A nanobody against 5'-3'-deoxyribonucleotidase

The surface this nanobody covers on 5'-3'-deoxyribonucleotidase is made of a proline-containing loop, the helix that follows it and parts of neighbouring helices. It mixes nonpolar side chains with charged ones.

Target sequence: MRILIDMDGVIADFDREFLQRWRKRHPDKFYVPLEERNTFYVKEQYPDELKPLVTEILLEPGFFRDMVPVPGAVDALIEMDARGFEVFICSSPLSAYKNSTLEKYEWVEKTLGFPWTKRVILTKDKTIVTGDFLIDDKPAITGVVKSPTWEHILYDRLYNRGTEKRRIAWDNWEEIFRNSSSIIKR

Starting nanobody: EVQLVESGGGVVQPGGSLRLSCAASGFPFDFYGMSWVRQAPGKGPEWVSRIRSSGKTRYYADSVKGRFTISRDNSKNTLYLQMNSLRPEDTALYYCARWIGRNLFEYSSSQGTLVTVSS

Predicted starting complex, target first:
């Protein structure tokens, strides 16, 4: 069973990193608290005059390298791999890719170890990647393949509620994949 | 750089108890599962116990179930192994490790902590 897993907002805590850097760089400006994040793109919750500053935060060196994991994510990836799932990290770099491509690999190596860097797939179109499941927080995943091989399971976030898709979080992922693995002993 | 420093080993009689500690630094401890591994003289490494990052889910080798208890204090970046009802076959050098997958353990460059169970 091949599981494709998104990076930002699923295993790497994008919103926390953004807000920490925003508050540090712009301590006197408007901000959206973590619990009030309700759009997939962070800039959509910021006034038009602040949107260029939002973009500048995302382009800062280290943004993608320095994120803390989403709670429970590291345990989940390691357990999935230990159960014999074929796990890949499937992520879309920024179009302004200079920092994000390298830093996503650096994040994986630092967080999960060097062998996991061999499980990274960077693409702007996830529909061309084969797999059984895609765990991704983006409400809709589109591309050149109209019927991708994978089922999109939404990683549970405020901004992707109200859809018919199955949902997952790292505290219940084992229930979603019950009967789909073998137990691997040391 | 990941650093794991074990302590609390010693010499104890059969049926005795010891509490091992593992001080962790150089990584965000509360996001990682942790394990204890032991190596008896002249033998290969043997997995002993594992605990998930939250501390709520614990696993044990059959040889230690009911006698050993793994725990962690994420506020102190510390992993523990309470060993009760110790037996001579528990004599080993004990290491803590970050759980990183099937048949893989990340060891620090530390020496571990020696547990000797003898009368």
């Amino acid at each position: 069973m091949r599981i494709l897993i998104d990076m930002d907002g699923v295993i790497a805590d994008f919103d926390r990193e953004f807000l920490q850097r925003w508050r540090k760089r712009h301590p006197d400006k408007f901000y959206v608290p973590l619990e009030e994040r309700n759009t997939f793109y962070v800039k959509e919750q910021y006034p038009d005059e602040l949107k260029p500053l939002v973009t500048e935060i995302l382009l800062e060196p280290g943004f993608f390298r320095d994120m803390v994991p989403v709670p429970g994510a590291v345990d989940a990836l390691i357990e999935m791999d230990a159960r014999g799932f074929e796990v890949f990290i499937c992520s879309s770099p920024l179009s302004a890719y200079k920092n994000s491509t390298l830093e996503k690999y650096e994040w994986v190596e630092k967080t999960l170890g060097f062998p996991w860097t061999k499980r990274v797939i960077l693409t702007k179109d996830k529909t061309i990647v084969t797999g059984d499941f895609l765990i991704d927080d983006k409400p809709a995943i589109t591309g050149v393949v109209k019927s991708p091989t994978w089922e999109h399971i939404l990683y549970d976030r405020l901004y992707n509620r109200g859809t018919e898709k199955r949902r997952i979080a790292w505290d219940n992922w084992e229930e979603i994949f019950r009967n789909s693995s073998s137990i691997i002993k040391r | 750089e990941v650093q794991l420093v074990e302590s609390g080993g010693g010499v104890v009689q059969p049926g005795g108890s010891l509490r091992l500690s593992c001080a962790a630094s150089g990584f965000p401890f509360d996001f990682y599962g942790m394990s204890w591994v032991r190596q008896a003289p002249g033998k290969g490494p043997e997995w002993v116990s594992r605990i998930r990052s939250s501390g709520k889910t614990r696993y044990y080798a059959d040889s230690v179930k009911g006698r050993f208890t793994i725990s962690r204090d994420n506020s102190k970046n510390t992993l523990y192994l309470q060993m009760n009802s110790l037996r001579p076959e528990d004599t080993a050098l004990y290491y803590c490790a970050r759980w990183i997958g099937r048949n893989l353990f990340e060891y620090s460059s530390s020496q571990g902590t020696l547990v000797t169970v003898s009368s």

Residues are numbered sequentially along each chain, without an antibody numbering scheme, and CDR1, CDR2 and CDR3 are the nanobody's variable loops. All structures and changes in binding here come from computation, not measurement. Each trial makes one mutation in the template, meaning the best design so far.

1. What happens when p.Trp99Lys puts a positive charge in CDR3? Predicted binding is reduced. The binder's Trp99 lies against Ile78 on the target helix, whereas the lysine variant cannot be placed on the target with confidence. A flexible, charged side chain is probably a poor substitute for a flat ring beside isoleucine. The template keeps its tryptophan.

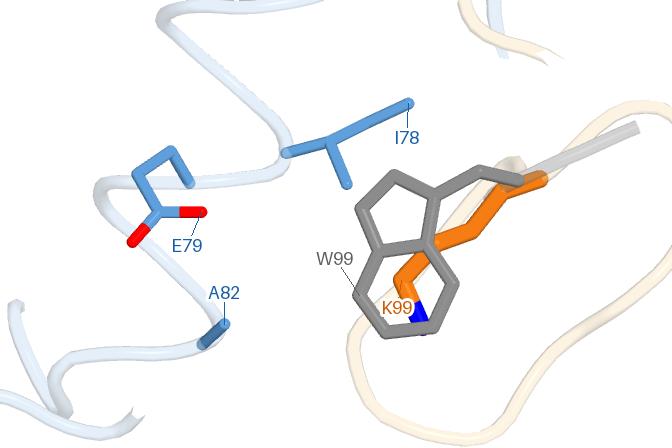
The site of p.Trp99Lys, with the old side chain in gray, the new one in orange and target residues Ile78, Glu79 and Ala82 in blue. In every panel, a dashed line is a polar contact in that particular model; the text goes by what most predictions agree on, which may be fewer bonds.

2. How does a smaller ring, p.Trp99His, fare at the same position? It is predicted to be harmless. Histidine only grazes the target's Ile78, and the binder's Arg102 loses its hydrogen bond to the backbone of target Ala82, all at no evident cost. Set beside the lysine result, this suggests that an aromatic, largely uncharged side chain matters more here than the full bulk of tryptophan. With nothing gained, Trp99 stays.

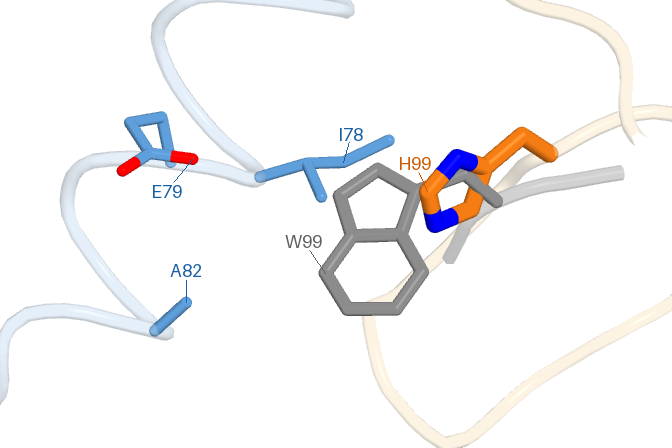
The mutation p.Trp99His beside target residues Ile78, Glu79 and Ala82.

3. What does p.Phe31Pro do in CDR1? This mutation is predicted to be harmful. The binder's Phe31 rests on Val68, Pro69 and Pro71, a nonpolar patch on the target loop, and with proline no reliable arrangement of the complex emerges. Proline removes the broad ring and also restricts the backbone, and either could be responsible. Phe31 is retained.

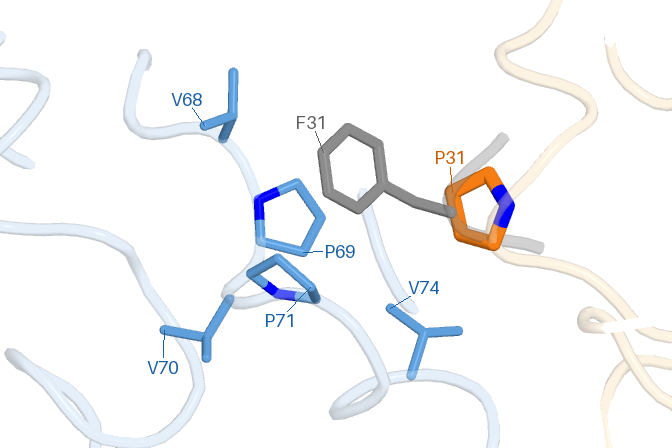
A close view of p.Phe31Pro with target residues Val68, Pro69, Val70, Pro71 and Val74.

4. Does it matter which positive side chain CDR2 carries, as in p.Arg52Lys? Yes, predicted binding is improved. The binder's Arg52 forms a salt bridge with target Glu174 but also sits near the like charge of target Arg83. Lysine keeps the salt bridge, is free of that close approach and settles against target Asp75. Less repulsion and a closer fit plausibly explain the gain, which comes although the binder's Arg102 loses its hydrogen bond to the backbone of target Ala82. Lys52 enters the template.

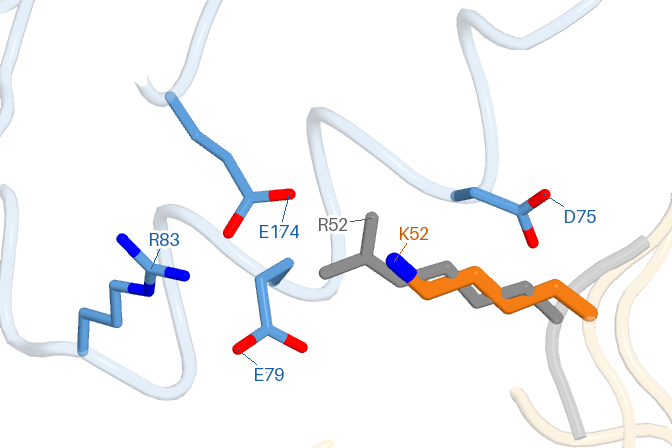
The mutation p.Arg52Lys among target residues Asp75, Glu79, Arg83 and Glu174.

5. What is the effect of the methyl group that p.Ser53Thr adds to CDR2? Predicted binding is sharply reduced. The binder's Ser53 hydrogen-bonds to target Asp75 through both its backbone and its hydroxyl, while the threonine variant has no trustworthy placement. Threonine also has a hydroxyl, so the likely trouble is that its methyl crowds the site or turns the hydroxyl away. Serine remains.

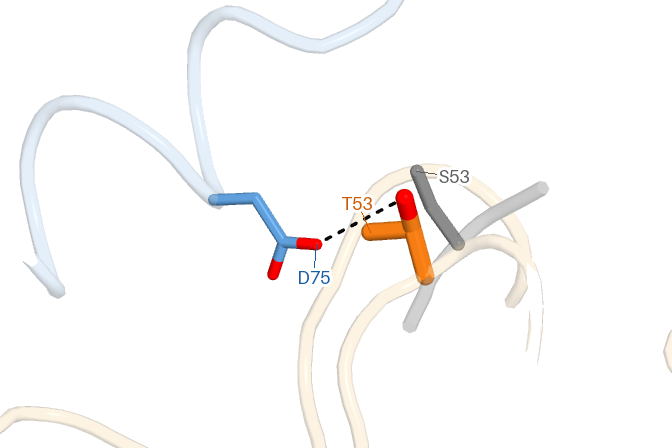
The site of p.Ser53Thr with target residue Asp75.

6. What follows when p.Arg102Phe trades a CDR3 charge for an aromatic ring? Predicted binding is essentially unchanged. In the template, Arg102 leans on target Asp81 and hydrogen-bonds to its backbone, whereas phenylalanine finds no lasting contact with the target. The arginine's interactions therefore seem to contribute little overall. The mutation is not adopted.

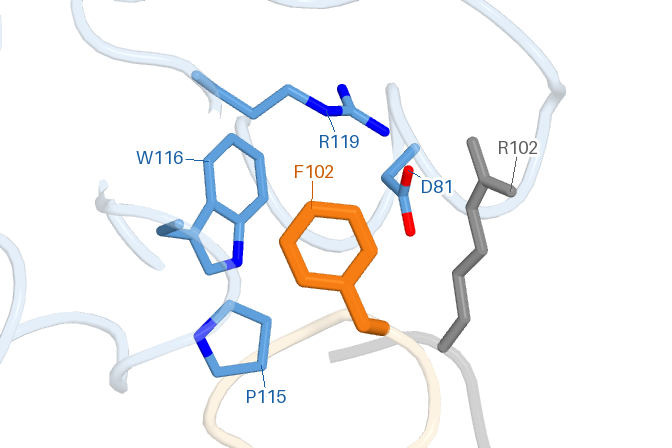
The mutation p.Arg102Phe, with the old binder laid over the new pose, near target residues Asp81, Pro115, Trp116 and Arg119.

7. What about an aliphatic side chain there, with p.Arg102Leu? The swap is predicted to be harmless. Leucine gives up the arginine's contacts with target Asp81 and lies against target Pro115 instead. Since arginine, phenylalanine and leucine fare alike despite their different contacts, position 102 appears to be a tolerant one. The template keeps Arg102.

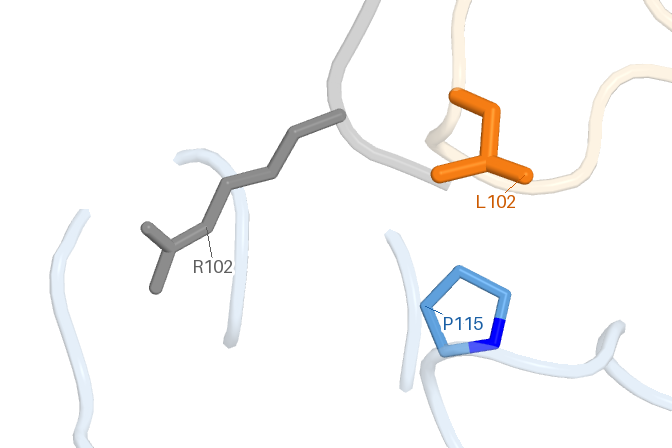
A view of p.Arg102Leu and target residue Pro115, with the old binder superimposed on the new pose.

8. How does the design respond to p.Pro28Leu in CDR1? Predicted binding is greatly improved. Proline and leucine both sit against target Val68, and the binder's Phe31 loses a contact with target Val70, so the contacts alone do not explain so large a gain. Leucine may cover the valine more snugly, or removing proline may let CDR1 take a more suitable shape. Leu28 joins Lys52 in the template.

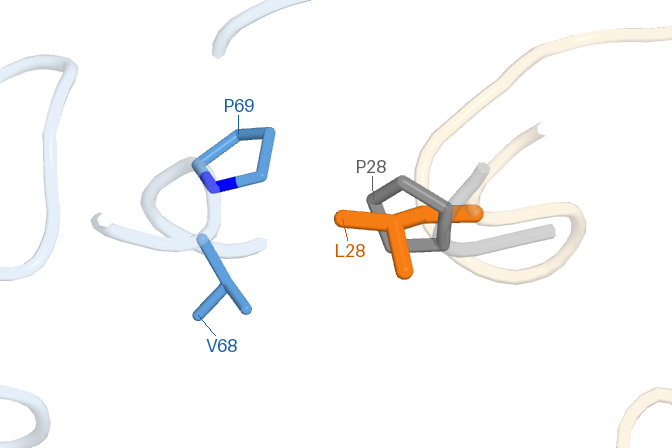
The mutation p.Pro28Leu next to target residues Val68 and Pro69.

9. What comes of giving a CDR3 glycine a long side chain, with p.Gly101Arg? It leaves predicted binding about unchanged. The binder's Gly101 just brushes target Ile78, and arginine makes only glancing contact with Ile78 and Pro115. There seems to be room for the side chain, but it finds no salt bridge or close fit. Gly101 is kept.

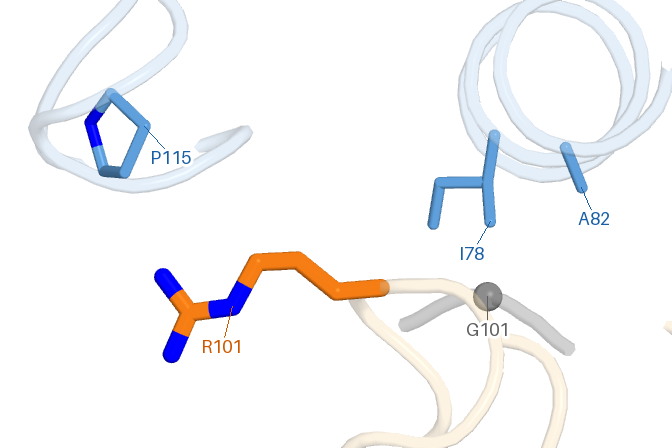
The site of p.Gly101Arg with target residues Ile78, Ala82 and Pro115.

10. What happens when p.Ile100Asn makes the neighbouring CDR3 position polar? The mutation is predicted to be helpful. Isoleucine and asparagine each only skim target Ile78, so the contacts offer no explanation. One possibility is that an amide suits a position with little nonpolar surface to bury, and another is that it favors a useful bend in the loop. Asn100 is carried forward with Leu28 and Lys52.

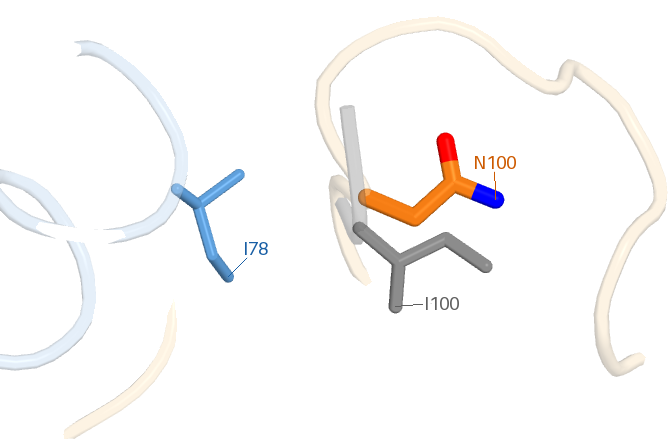
A close view of p.Ile100Asn and target residue Ile78.

11. Does removing a charge toward the end of CDR2, with p.Arg58Thr, make a difference? No, predicted binding is effectively unchanged. Neither arginine nor threonine at binder position 58 stays in contact with the target. Although the target helix carries acidic residues, this charge is presumably too far from them to matter. The template stays as it is.

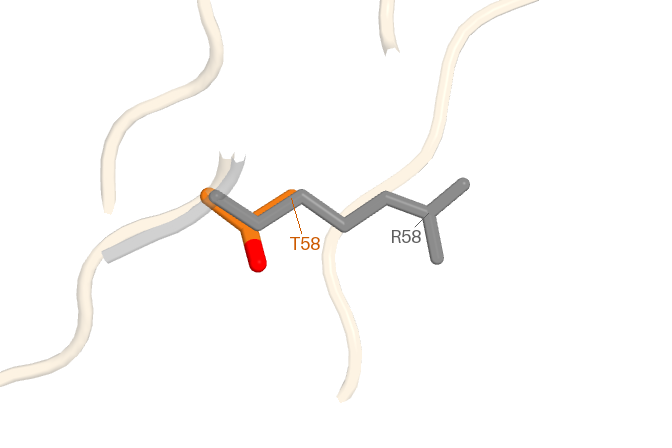
The site of p.Arg58Thr, with no target residue near enough to be drawn.

12. What does p.Phe105Gly do by stripping a ring from CDR3? This is predicted to be harmless. Binder position 105 has no persistent contact with the target before or after. Elsewhere the binder's Trp99 comes to rest against target Glu79, which hints at a small shift in the loop but brings no evident benefit. Phe105 is retained.

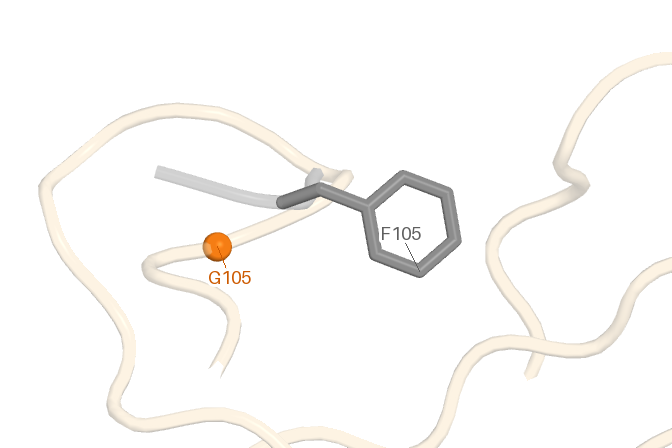
The mutation p.Phe105Gly, with the old binder laid over the new pose and no target residue close enough to show.

13. How does a larger, nonpolar side chain fare in CDR2, with p.Ser53Leu? It is predicted to be very harmful. The binder's Ser53 engages target Asp75 with its backbone and hydroxyl, and the leucine variant yields no dependable model of the complex. Leucine lacks the hydroxyl, but threonine has one and also fares badly, so added bulk in a tight site is the explanation that best fits both. Ser53 stays.

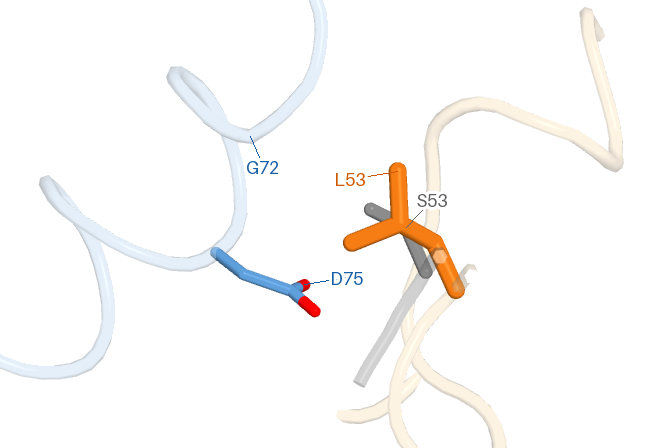
The mutation p.Ser53Leu beside target residues Gly72 and Asp75.

14. What results from adding a positive charge to CDR1 with p.Gly33Lys? Predicted binding is greatly reduced. The backbone of the binder's Gly33 hydrogen-bonds to target Asp75, and with lysine the nanobody's position on the target becomes uncertain. Lysine could in principle pair with the target's Asp75 or Glu79, but such a close backbone approach probably leaves no space for a long side chain. The template keeps glycine.

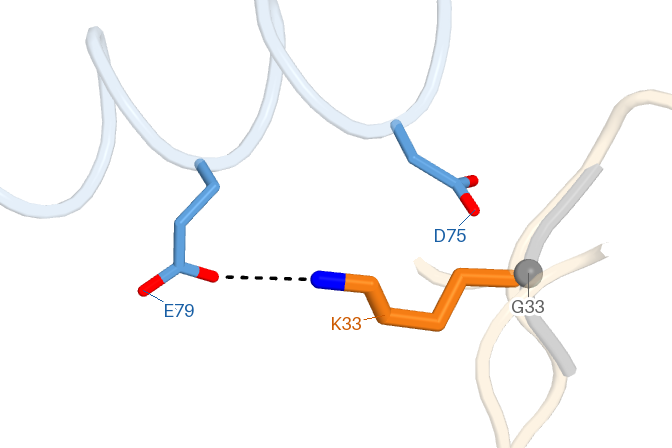
The site of p.Gly33Lys with target residues Asp75 and Glu79.

15. What does a hydroxyl on the CDR1 ring do, in p.Phe31Tyr? Predicted binding is about unchanged. Tyrosine covers target Val68, Pro69 and Pro71 as phenylalanine does, and the binder's Trp99 gains a contact with target Glu79. Together with the proline result, this suggests that the ring is the useful feature and that the hydroxyl is merely tolerated. Phe31 remains.

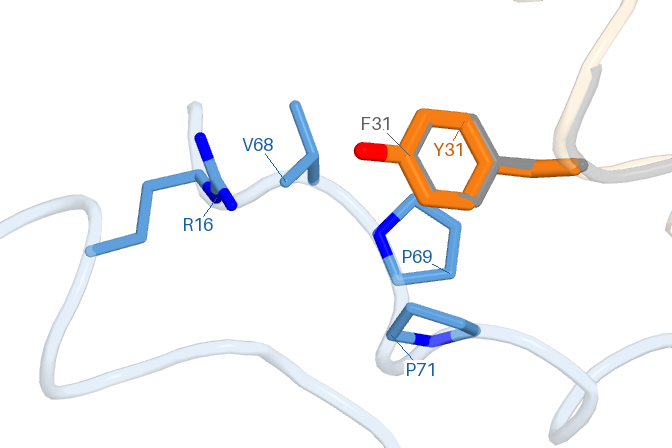
A close view of p.Phe31Tyr with target residues Arg16, Val68, Pro69 and Pro71.

The best design overall carries p.Pro28Leu, p.Arg52Lys and p.Ile100Asn. Its predicted binding is greatly improved over that of the starting nanobody, and its interface is modelled with moderate confidence.

Final nanobody: EVQLVESGGGVVQPGGSLRLSCAASGFLFDFYGMSWVRQAPGKGPEWVSRIKSSGKTRYYADSVKGRFTISRDNSKNTLYLQMNSLRPEDTALYYCARWNGRNLFEYSSSQGTLVTVSS

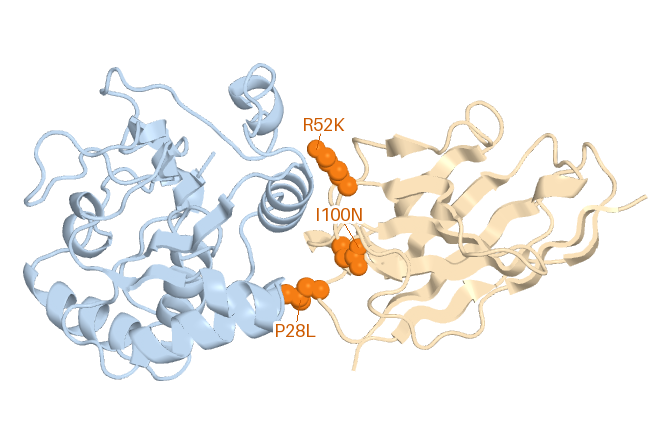
The whole final complex, with the target in pale blue, the binder in pale orange and the side chains that differ from the start as orange spheres.

What does this target want from a binder? The predictions favor an interface carried mainly by CDR1 and CDR2. Against the target's nonpolar loop, they favor leucine at binder position 28, on Val68, and phenylalanine or tyrosine at 31, across Val68, Pro69 and Pro71. At target Asp75 they favor small binder residues that can approach closely and form hydrogen bonds, namely Gly33 and Ser53. At binder position 52 they prefer lysine to arginine as the partner for target Glu174. The binder's Tyr32 lies against target Val74 and hydrogen-bonds to the backbone of target Thr111, and its Arg50 forms a salt bridge with target Glu79, though no trial tests either.

CDR3 appears more forgiving. The predictions favor a ring at 99, either tryptophan or histidine, and asparagine over isoleucine at 100. They are indifferent to the mutations tried at 101, 102 and 105, as they are at 58 in CDR2. They argue against proline at 31, lysine at 99 and, most strongly, added bulk at 33 or 53, where even the step from serine to threonine carries a large predicted cost.